# Minibinder substitutions against RecX

The target was regulatory protein RecX from Agarivorans.

Target sequence: MTNRSALHTTIDLLSRRSYSQQQLLQKLRQKGYQDDEVSDALEYAQQNAWLDDRSYAASLTRARVSKGYGKNYIKQYLQTKGISGDLAIEVLEQDDWDWYQAIELCFNKKFKQGLPSDRMQKQKCTAYLFRRGFDFELINILYSELQQQ

Starting binder sequence: SPYGNYTSKEIYDIVEQAEEEAEVDESNIFDVLYELLLKLGVSEEEADKIMMGILFGSEEEKEAAHAKVAEAFSKYSRKELVAIAKEVAKNQ

Structure prediction before any mutation:
Amino acid sequence: MTNRSALHTTIDLLSRRSYSQQQLLQKLRQKGYQDDEVSDALEYAQQNAWLDDRSYAASLTRARVSKGYGKNYIKQYLQTKGISGDLAIEVLEQDDWDWYQAIELCFNKKFKQGLPSDRMQKQKCTAYLFRRGFDFELINILYSELQQQ
Amino acid sequence: SPYGNYTSKEIYDIVEQAEEEAEVDESNIFDVLYELLLKLGVSEEEADKIMMGILFGSEEEKEAAHAKVAEAFSKYSRKELVAIAKEVAKNQ
């Protein structure tokens, strides 16, 4: 138990990095603050736009897209960060994300010599892209484009 | 099992703790989970099916996939799982 108020701790935490509402709630509870104190601090932070789950989700999505992750990976990733499933879907469907650039980046990082011609190695490539969250429709588009090069 | 009743929350807490202790630059939670399953002896085919359920499945399929992860974890303490996952996270 510290001699800080929950609000003071909230401001300090948010000055260091972004959190979802759920993450911050859990962190304050872990520090021993009572529920009423936590609720009041979170409400104050929301009113001052210091907590914004949509902005946080968009920021996390941007970082993951730029590293070559697909929509399905990011949807589940956001939920592990305390973003609701509905909000995660909204962010991923409404923002203009370049999923083709993401799968191309993902592919080029792993398969520097191009698309394997061997059937077994191509199946492993497909499984890898799938694990990175890309659906079969986008994978097939990638393969079609690679074969035209 | 006396050790093997991990919830989905606990599964991801283990991976997150491992990433934190490994001081990785960024979170790769599902990549780490996949490789952890392989280290625990889950076949590539079965690990792929588990990840399919987590990433693309219905809520029921996701719950079933988490149950399979919990089964794979069941022979290990949290401390052991964090230690193995930490090595995995460092190699991501």
């Amino acid at each position: 138990m510290t001699n800080r108020s929950a609000l003071h701790t909230t401001i300090d935490l948010l000055s260091r990095r972004s959190y979802s509402q759920q993450q911050l709630l859990q962190k304050l509870r872990q520090k021993g603050y009572q529920d009423d104190e936590v609720s009041d601090a979170l409400e104050y932070a929301q009113q001052n736009a210091w907590l914004d789950d949509r902005s946080y989700a968009a920021s996390l999505t941007r970082a993951r897209v730029s590293k070559g992750y697909g929509k399905n990976y990011i949807k589940q990733y956001l939920q592990t960060k305390g973003i609701s499933g509905d909000l995660a879907i909204e962010v991923l469907e409404q923002d203009d994300w370049d999923w083709y650039q993401a799968i191309e980046l993902c592919f080029n990082k792993k398969f520097k010599q191009g698309l394997p011609s061997d059937r077994m190695q191509k199946q492993k490539c497909t499984a890898y892209l799938f694990r990175r969250g890309f659906d079969f429709e986008l994978i097939n588009i990638l393969y079609s484009e690679l074969q035209q090069q | 099992s006396p050790y093997g009743n991990y919830t989905s929350k606990e599964i991801y807490d283990i991976v997150e703790q491992a990433e934190e202790e490994a001081e990785v630059d960024e979170s790769n939670i599902f990549d780490v989970l996949y490789e952890l399953l392989l280290k625990l002896g889950v076949s590539e085919e079965e690990a792929d099916k588990i990840m399919m359920g987590i990433l693309f499945g219905s809520e029921e399929e996701k719950e079933a996939a988490h149950a399979k992860v919990a089964e794979a974890f069941s022979k290990y303490s949290r401390k052991e799982l964090v230690a193995i996952a930490k090595e995995v996270a460092k190699n991501q």

Nothing here was measured; all structures and effects on binding were predicted.

## F30L

F30L changed a residue in binder helix 2 that lay against target Y73, Q76, Y77 and T80. The variant's affinity was estimated to be higher than that of the starting binder, and it became the parent sequence.

L30 kept all of these contacts except T80, which binder I29 picked up. Binder I54 reached target Q76, although binder N28 lost its hydrogen bond to target Y69. The smaller hydrophobic side chain may have let its neighbours settle closer to the target helix.

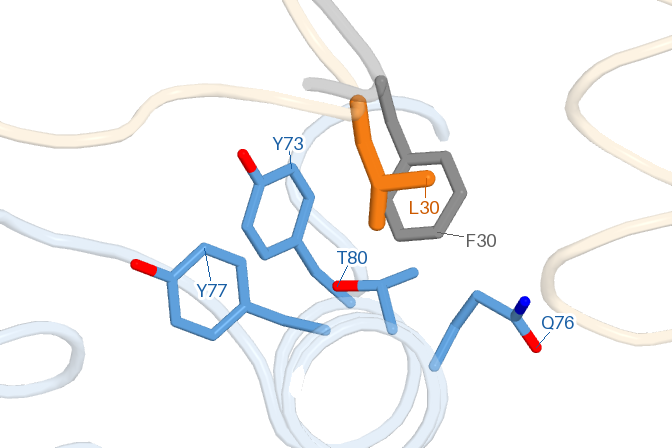
F30L beside target Y73, Q76, Y77 and T80, with the old side chain gray, the new one orange and target residues blue. The close-ups each come from a single predicted structure, whose polar contacts are dashed; the description keeps to bonds found in a majority of the models.

## L55Q and F56I

Both substitutions were in binder helix 3, where L55 contacted target N72, Q76 and R131, and F56 covered target N72, F130, G133, F134 and D135. This design was predicted to bind far less tightly than the parent sequence and was dropped.

Q55 only grazed the target, I56 retained just N72 and F130, and binder K62 lost its hydrogen bond to target Q76. Reduced packing was the likely cause, though the substitutions were not tested separately.

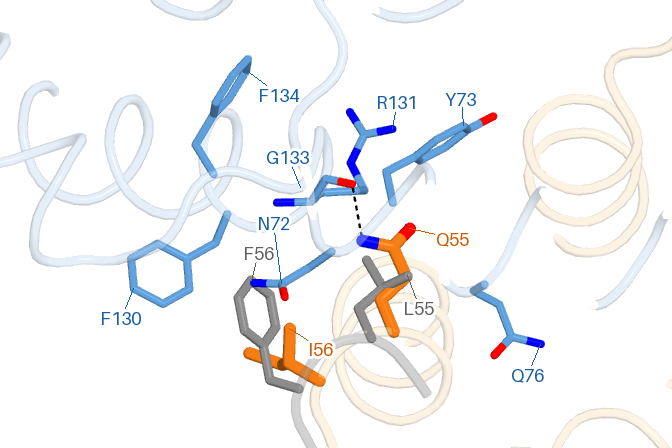
L55Q and F56I with target N72, Q76, F130, R131 and nearby residues.

## E26K and S27N

In the binder loop before helix 2, E26 formed salt bridges with target R64 and K67, while S27 hydrogen-bonded to target R64, Y77 and K81. E26K with S27N gave a much worse predicted binder, so the parent sequence stayed.

K26 merely brushed target K81, and N27 hydrogen-bonded only to target Y77. Placing a positive charge beside a basic patch probably contributed to the loss.

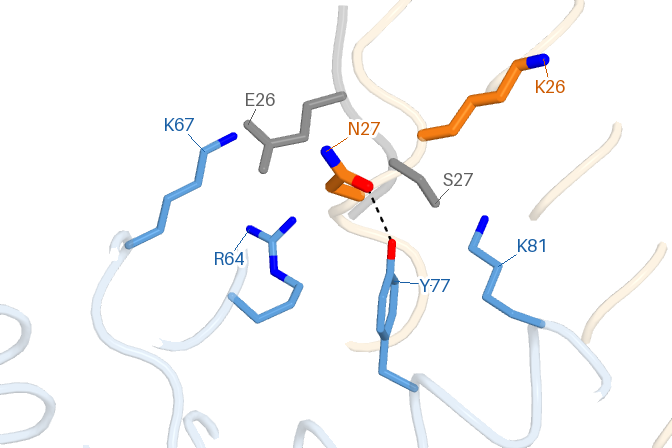
E26K and S27N with target R64, K67, Y77 and K81.

## Y12F and L30Y

Y12, in binder helix 1, rested on target T80, and L30 sat against target Y73, Q76 and Y77. With Y12F and L30Y, affinity was estimated to be far lower than that of the parent sequence, and neither was kept.

The binder could not be placed reliably, so contacts offered no explanation. A bulky, polar ring may have fitted poorly at position 30, but Y12F could also have mattered.

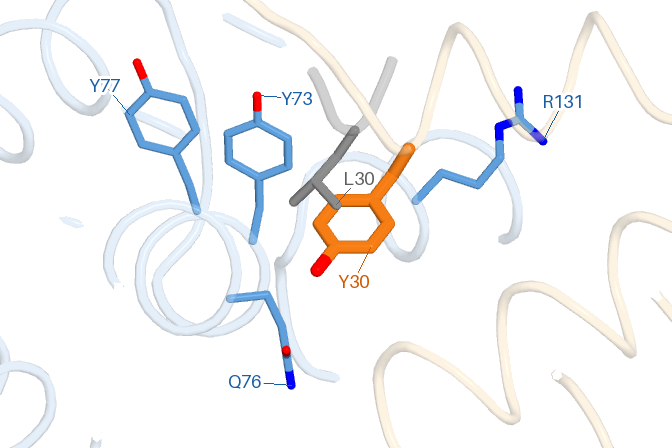
L30Y with target Y73, Q76, Y77 and R131.

## E16H, S27W and D31L

Binder E16, in helix 1, hardly reached target Q23. S27 bonded to target R64, Y77 and K81, and D31, in helix 2, hydrogen-bonded to target Y69 and lay against Y69 and Y73. The triple variant was expected to bind much less tightly than the parent sequence and was discarded.

Its position on the target was uncertain. Large nonpolar side chains plausibly disrupted the polar contacts at positions 27 and 31, but the cause remained unresolved.

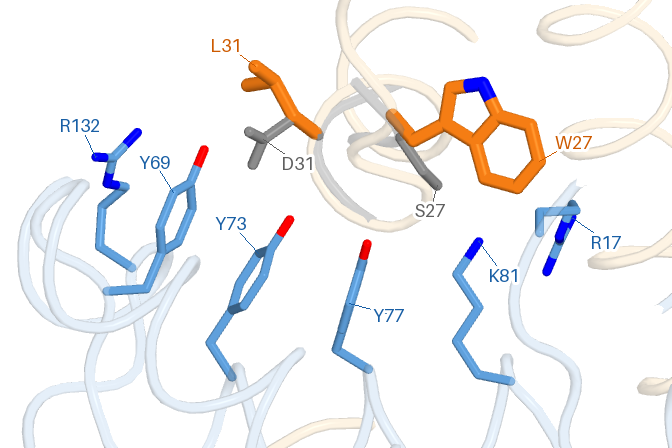
S27W and D31L laid onto the earlier design's pose, with target R17, Y69, Y73, Y77, K81 and R132.

## S27P and L30F

S27P replaced the loop serine bonded to target R64, Y77 and K81, and L30F restored phenylalanine beside target Y73, Q76 and Y77. The prediction was a far worse binder, leaving the parent sequence unchanged.

P27 kept only the backbone hydrogen bond to target R64, F30 touched the same residues as leucine, and binder D31 lost its hold on target Y69. Proline may have constrained the loop, adding to the cost of undoing F30L.

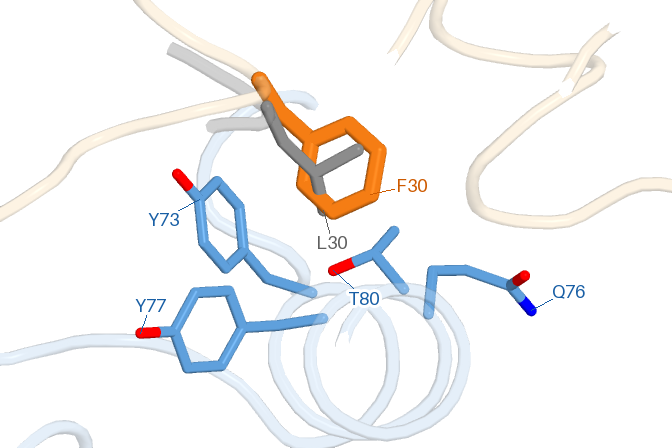
L30F with target Y73, Q76, Y77 and T80.

## E26K

E26K alone reversed the charge of the loop residue paired with target R64 and K67. Its affinity was estimated to be far below that of the parent sequence, and it was not retained.

K26 made only glancing contact with target Y77 and K81, and binder S27 lost its hydrogen bonds to both. A new salt bridge between binder E16 and target K81 apparently did not compensate. The large predicted loss therefore did not require S27N.

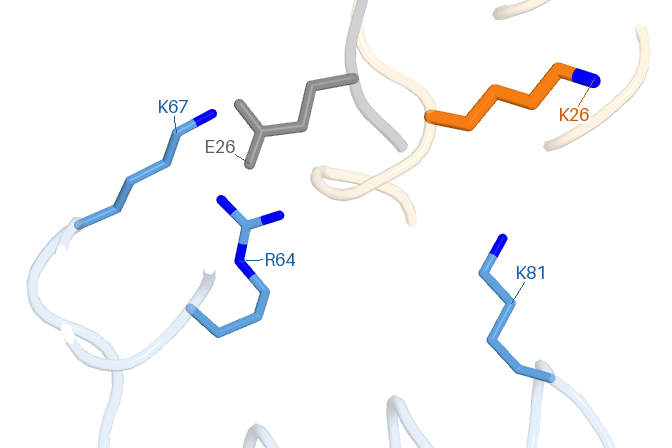
E26K with target R64, K67 and K81.

## I54M

I54M altered a residue in binder helix 3 that leaned on target Q76. The variant was modelled as binding less tightly than the parent sequence and was set aside.

M54 scarcely met Q76. That target residue lost its hydrogen bond with binder K62 and gained one with binder Y12. Branched isoleucine may have supported Q76 better than flexible methionine did.

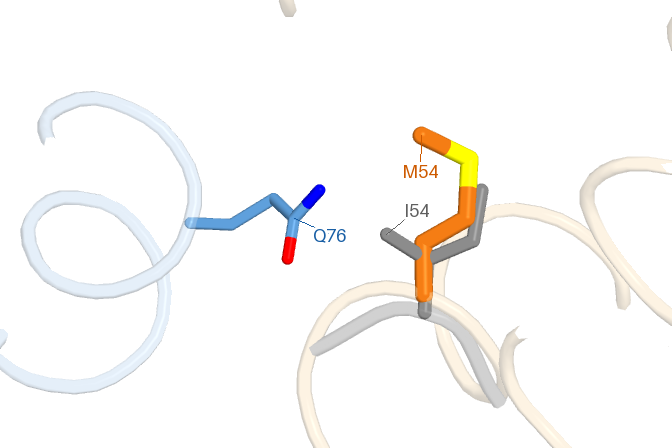
I54M with target Q76.

## E26R

E26R put arginine in place of the glutamate that bridged to target R64 and K67. The computed result was a much worse binder, and the parent sequence was kept.

The salt bridges disappeared, and R26 lay near the similarly charged target R17. As with lysine, lost attraction and possible repulsion were the likely reasons.

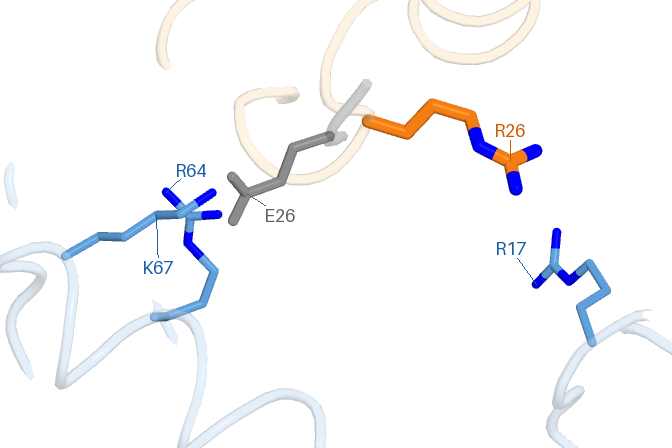
E26R with target R17, R64 and K67.

## E26P

E26P replaced the same partner of target R64 and K67 with an uncharged residue. Estimated affinity was far lower than that of the parent sequence, so the design was dropped.

P26 barely reached the target, and binder S27 lost its hydrogen bonds, although binder D25 paired with target K67. All replacements at position 26 fared badly, suggesting that losing the glutamate mattered even without charge reversal. Proline may also have distorted the loop.

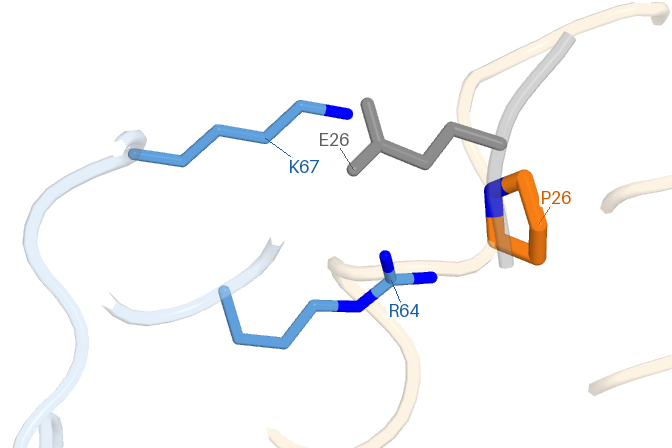
E26P with target R64 and K67.

## S27G, D48N and F56H

Binder S27 bonded to target R64, Y77 and K81. In helix 3, D48 formed a salt bridge with target R131, and F56 lay across target N72, F130 and G133 to D135. The design was predicted to bind more tightly than the parent sequence and replaced it.

G27 made backbone hydrogen bonds to target R64 and Y73, and N48 hydrogen-bonded to target R131. H56 still packed against target N72, F130 and G133, adding hydrogen bonds to N72 and the F130 backbone. Binder E16 paired with target K81. Glycine may have relaxed the loop, and histidine may have suited a partly polar site, but no substitution was isolated.

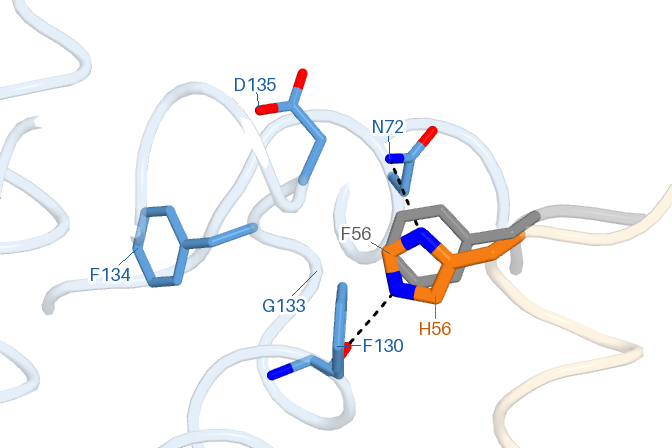
F56H with target N72, F130, G133, F134 and D135.

## I29L, N48D and S74K

Binder I29, in helix 2, now rested on target Y77, N48 bonded to target R131, and S74, in helix 4, had no stable target contact. Together the substitutions made a worse predicted binder and were not carried forward.

L29 shifted to target T80, D48 regained the R131 salt bridge, and K74 found no lasting partner. Lost packing on Y77 may have mattered, though the contacts did not settle this.

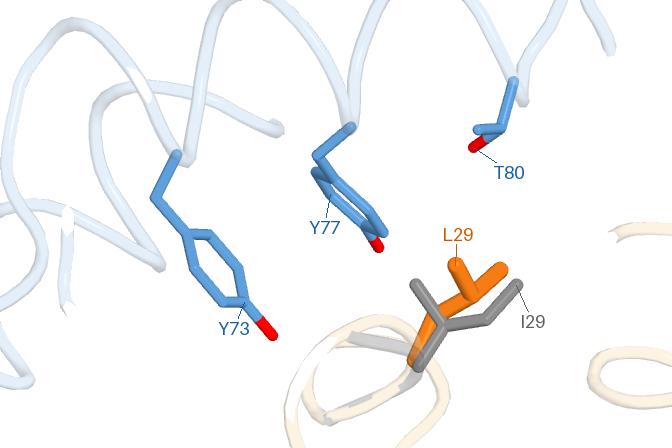
I29L with target Y73, Y77 and T80.

## N28E and M52Y

Binder loop residue N28 hydrogen-bonded to target Y69, and M52, in helix 3, touched target F130. With N28E and M52Y, affinity was estimated to be higher, and this design became the parent sequence.

E28 only skimmed target R64, Y69 and Y73, while Y52 stayed against F130. The contacts did not clearly explain the gain. Extra negative charge near the basic patch, or ring-to-ring packing with F130, could have contributed.

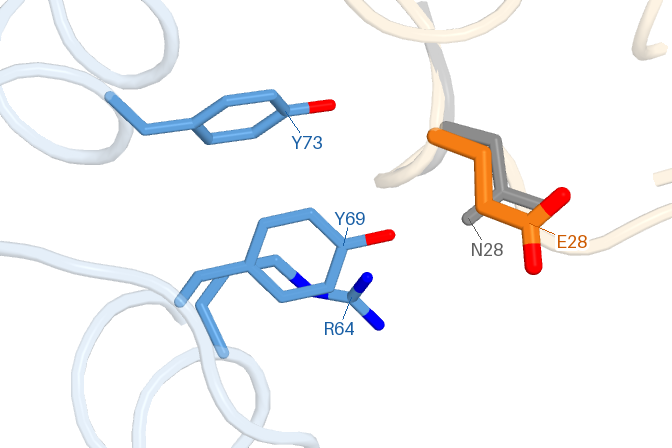
N28E with target R64, Y69 and Y73.

## E28K, I29F and L30I

Binder E28 had only marginal contacts. I29 lay on target Y77 and L30 on target Y73 and Q76, and both made backbone hydrogen bonds to Y73. The variant was expected to bind less tightly than the parent sequence and was not adopted.

K28 remained marginal, and F29 spread across target Y73, Q76, Y77 and T80. However, I30 lost target Q76, and binder D31 lost target Y69. These losses, or the added positive charge, may have outweighed the broader packing.

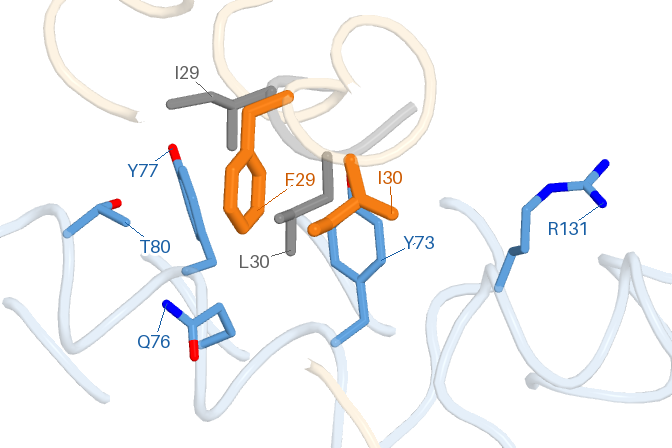
I29F and L30I with target Y73, Q76, Y77, T80 and R131.

## E16K, D25N and Y34L

In the parent sequence, binder D25 now held the salt bridges to target R64 and K67, while E16 and E26 paired with target K81. Y34, in helix 2, lay against target R131. E16K, D25N and Y34L gave a far worse predicted binder and were rejected.

K16 contacted target T80, N25 only brushed target R17, and L34 stayed on R131. Binder E28 took over R64 and K67, but the K81 salt bridges and the backbone hydrogen bonds of binder G27 were lost. Removing acidic groups probably rearranged the loop, although a cost from Y34L could not be excluded.

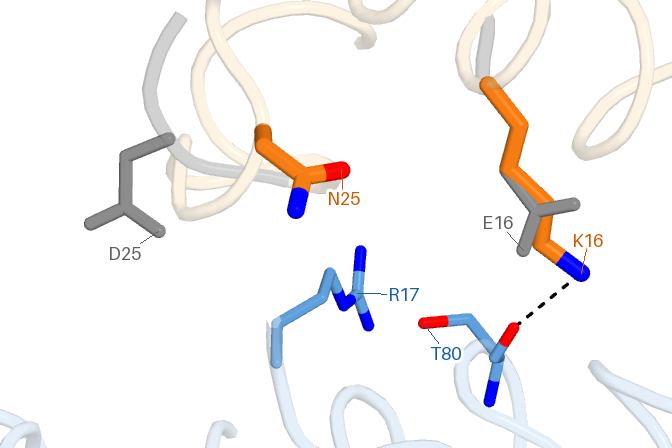
D25N and E16K with target R17 and T80, the old binder laid onto the new pose.

## Combined substitutions: S27G, N28E, F30L, D48N, M52Y and F56H

The best design overall carried these six substitutions and was predicted to bind far better than the starting binder, with a confidently modelled interface.

Final sequence: SPYGNYTSKEIYDIVEQAEEEAEVDEGEILDVLYELLLKLGVSEEEANKIMYGILHGSEEEKEAAHAKVAEAFSKYSRKELVAIAKEVAKNQ

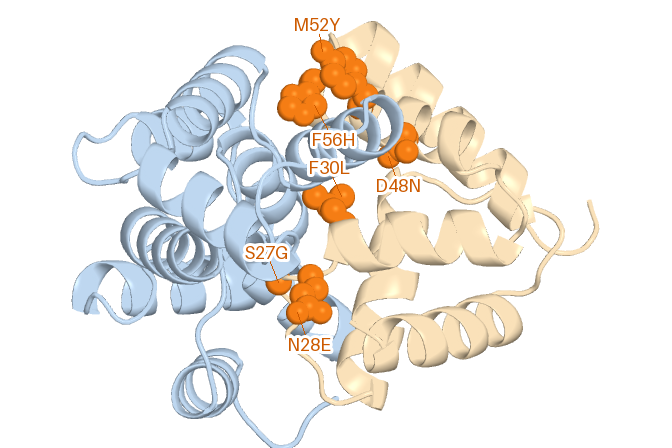
The whole final complex, with the target pale blue, the binder pale orange and side chains that differ from the start as orange spheres.

## What the predictions favored against RecX

The predictions favored acidic binder residues facing the target's basic side chains: D25 at R64 and K67, E16 and E26 at K81, and D31 at R132, where it also hydrogen-bonded to target Y69. Glycine at position 27 accompanied backbone bonding to target R64 and Y73.

Medium-sized aliphatic side chains, I29, L30 and I54, suited the target helix bearing Y73, Q76 and Y77. Single substitutions supported leucine over phenylalanine at 30 and isoleucine over methionine at 54. Around target N72, F130 and R131, the best design combined packing from binder Y34, M51, Y52 and L55 with hydrogen bonds from N48 and H56.

The predictions argued most directly against lysine, arginine or proline at binder position 26. Combined substitutions also suggested avoiding tryptophan or proline at 27, tyrosine at 30, loss of the acids at 16, 25 and 31, and reduced packing at 55 and 56.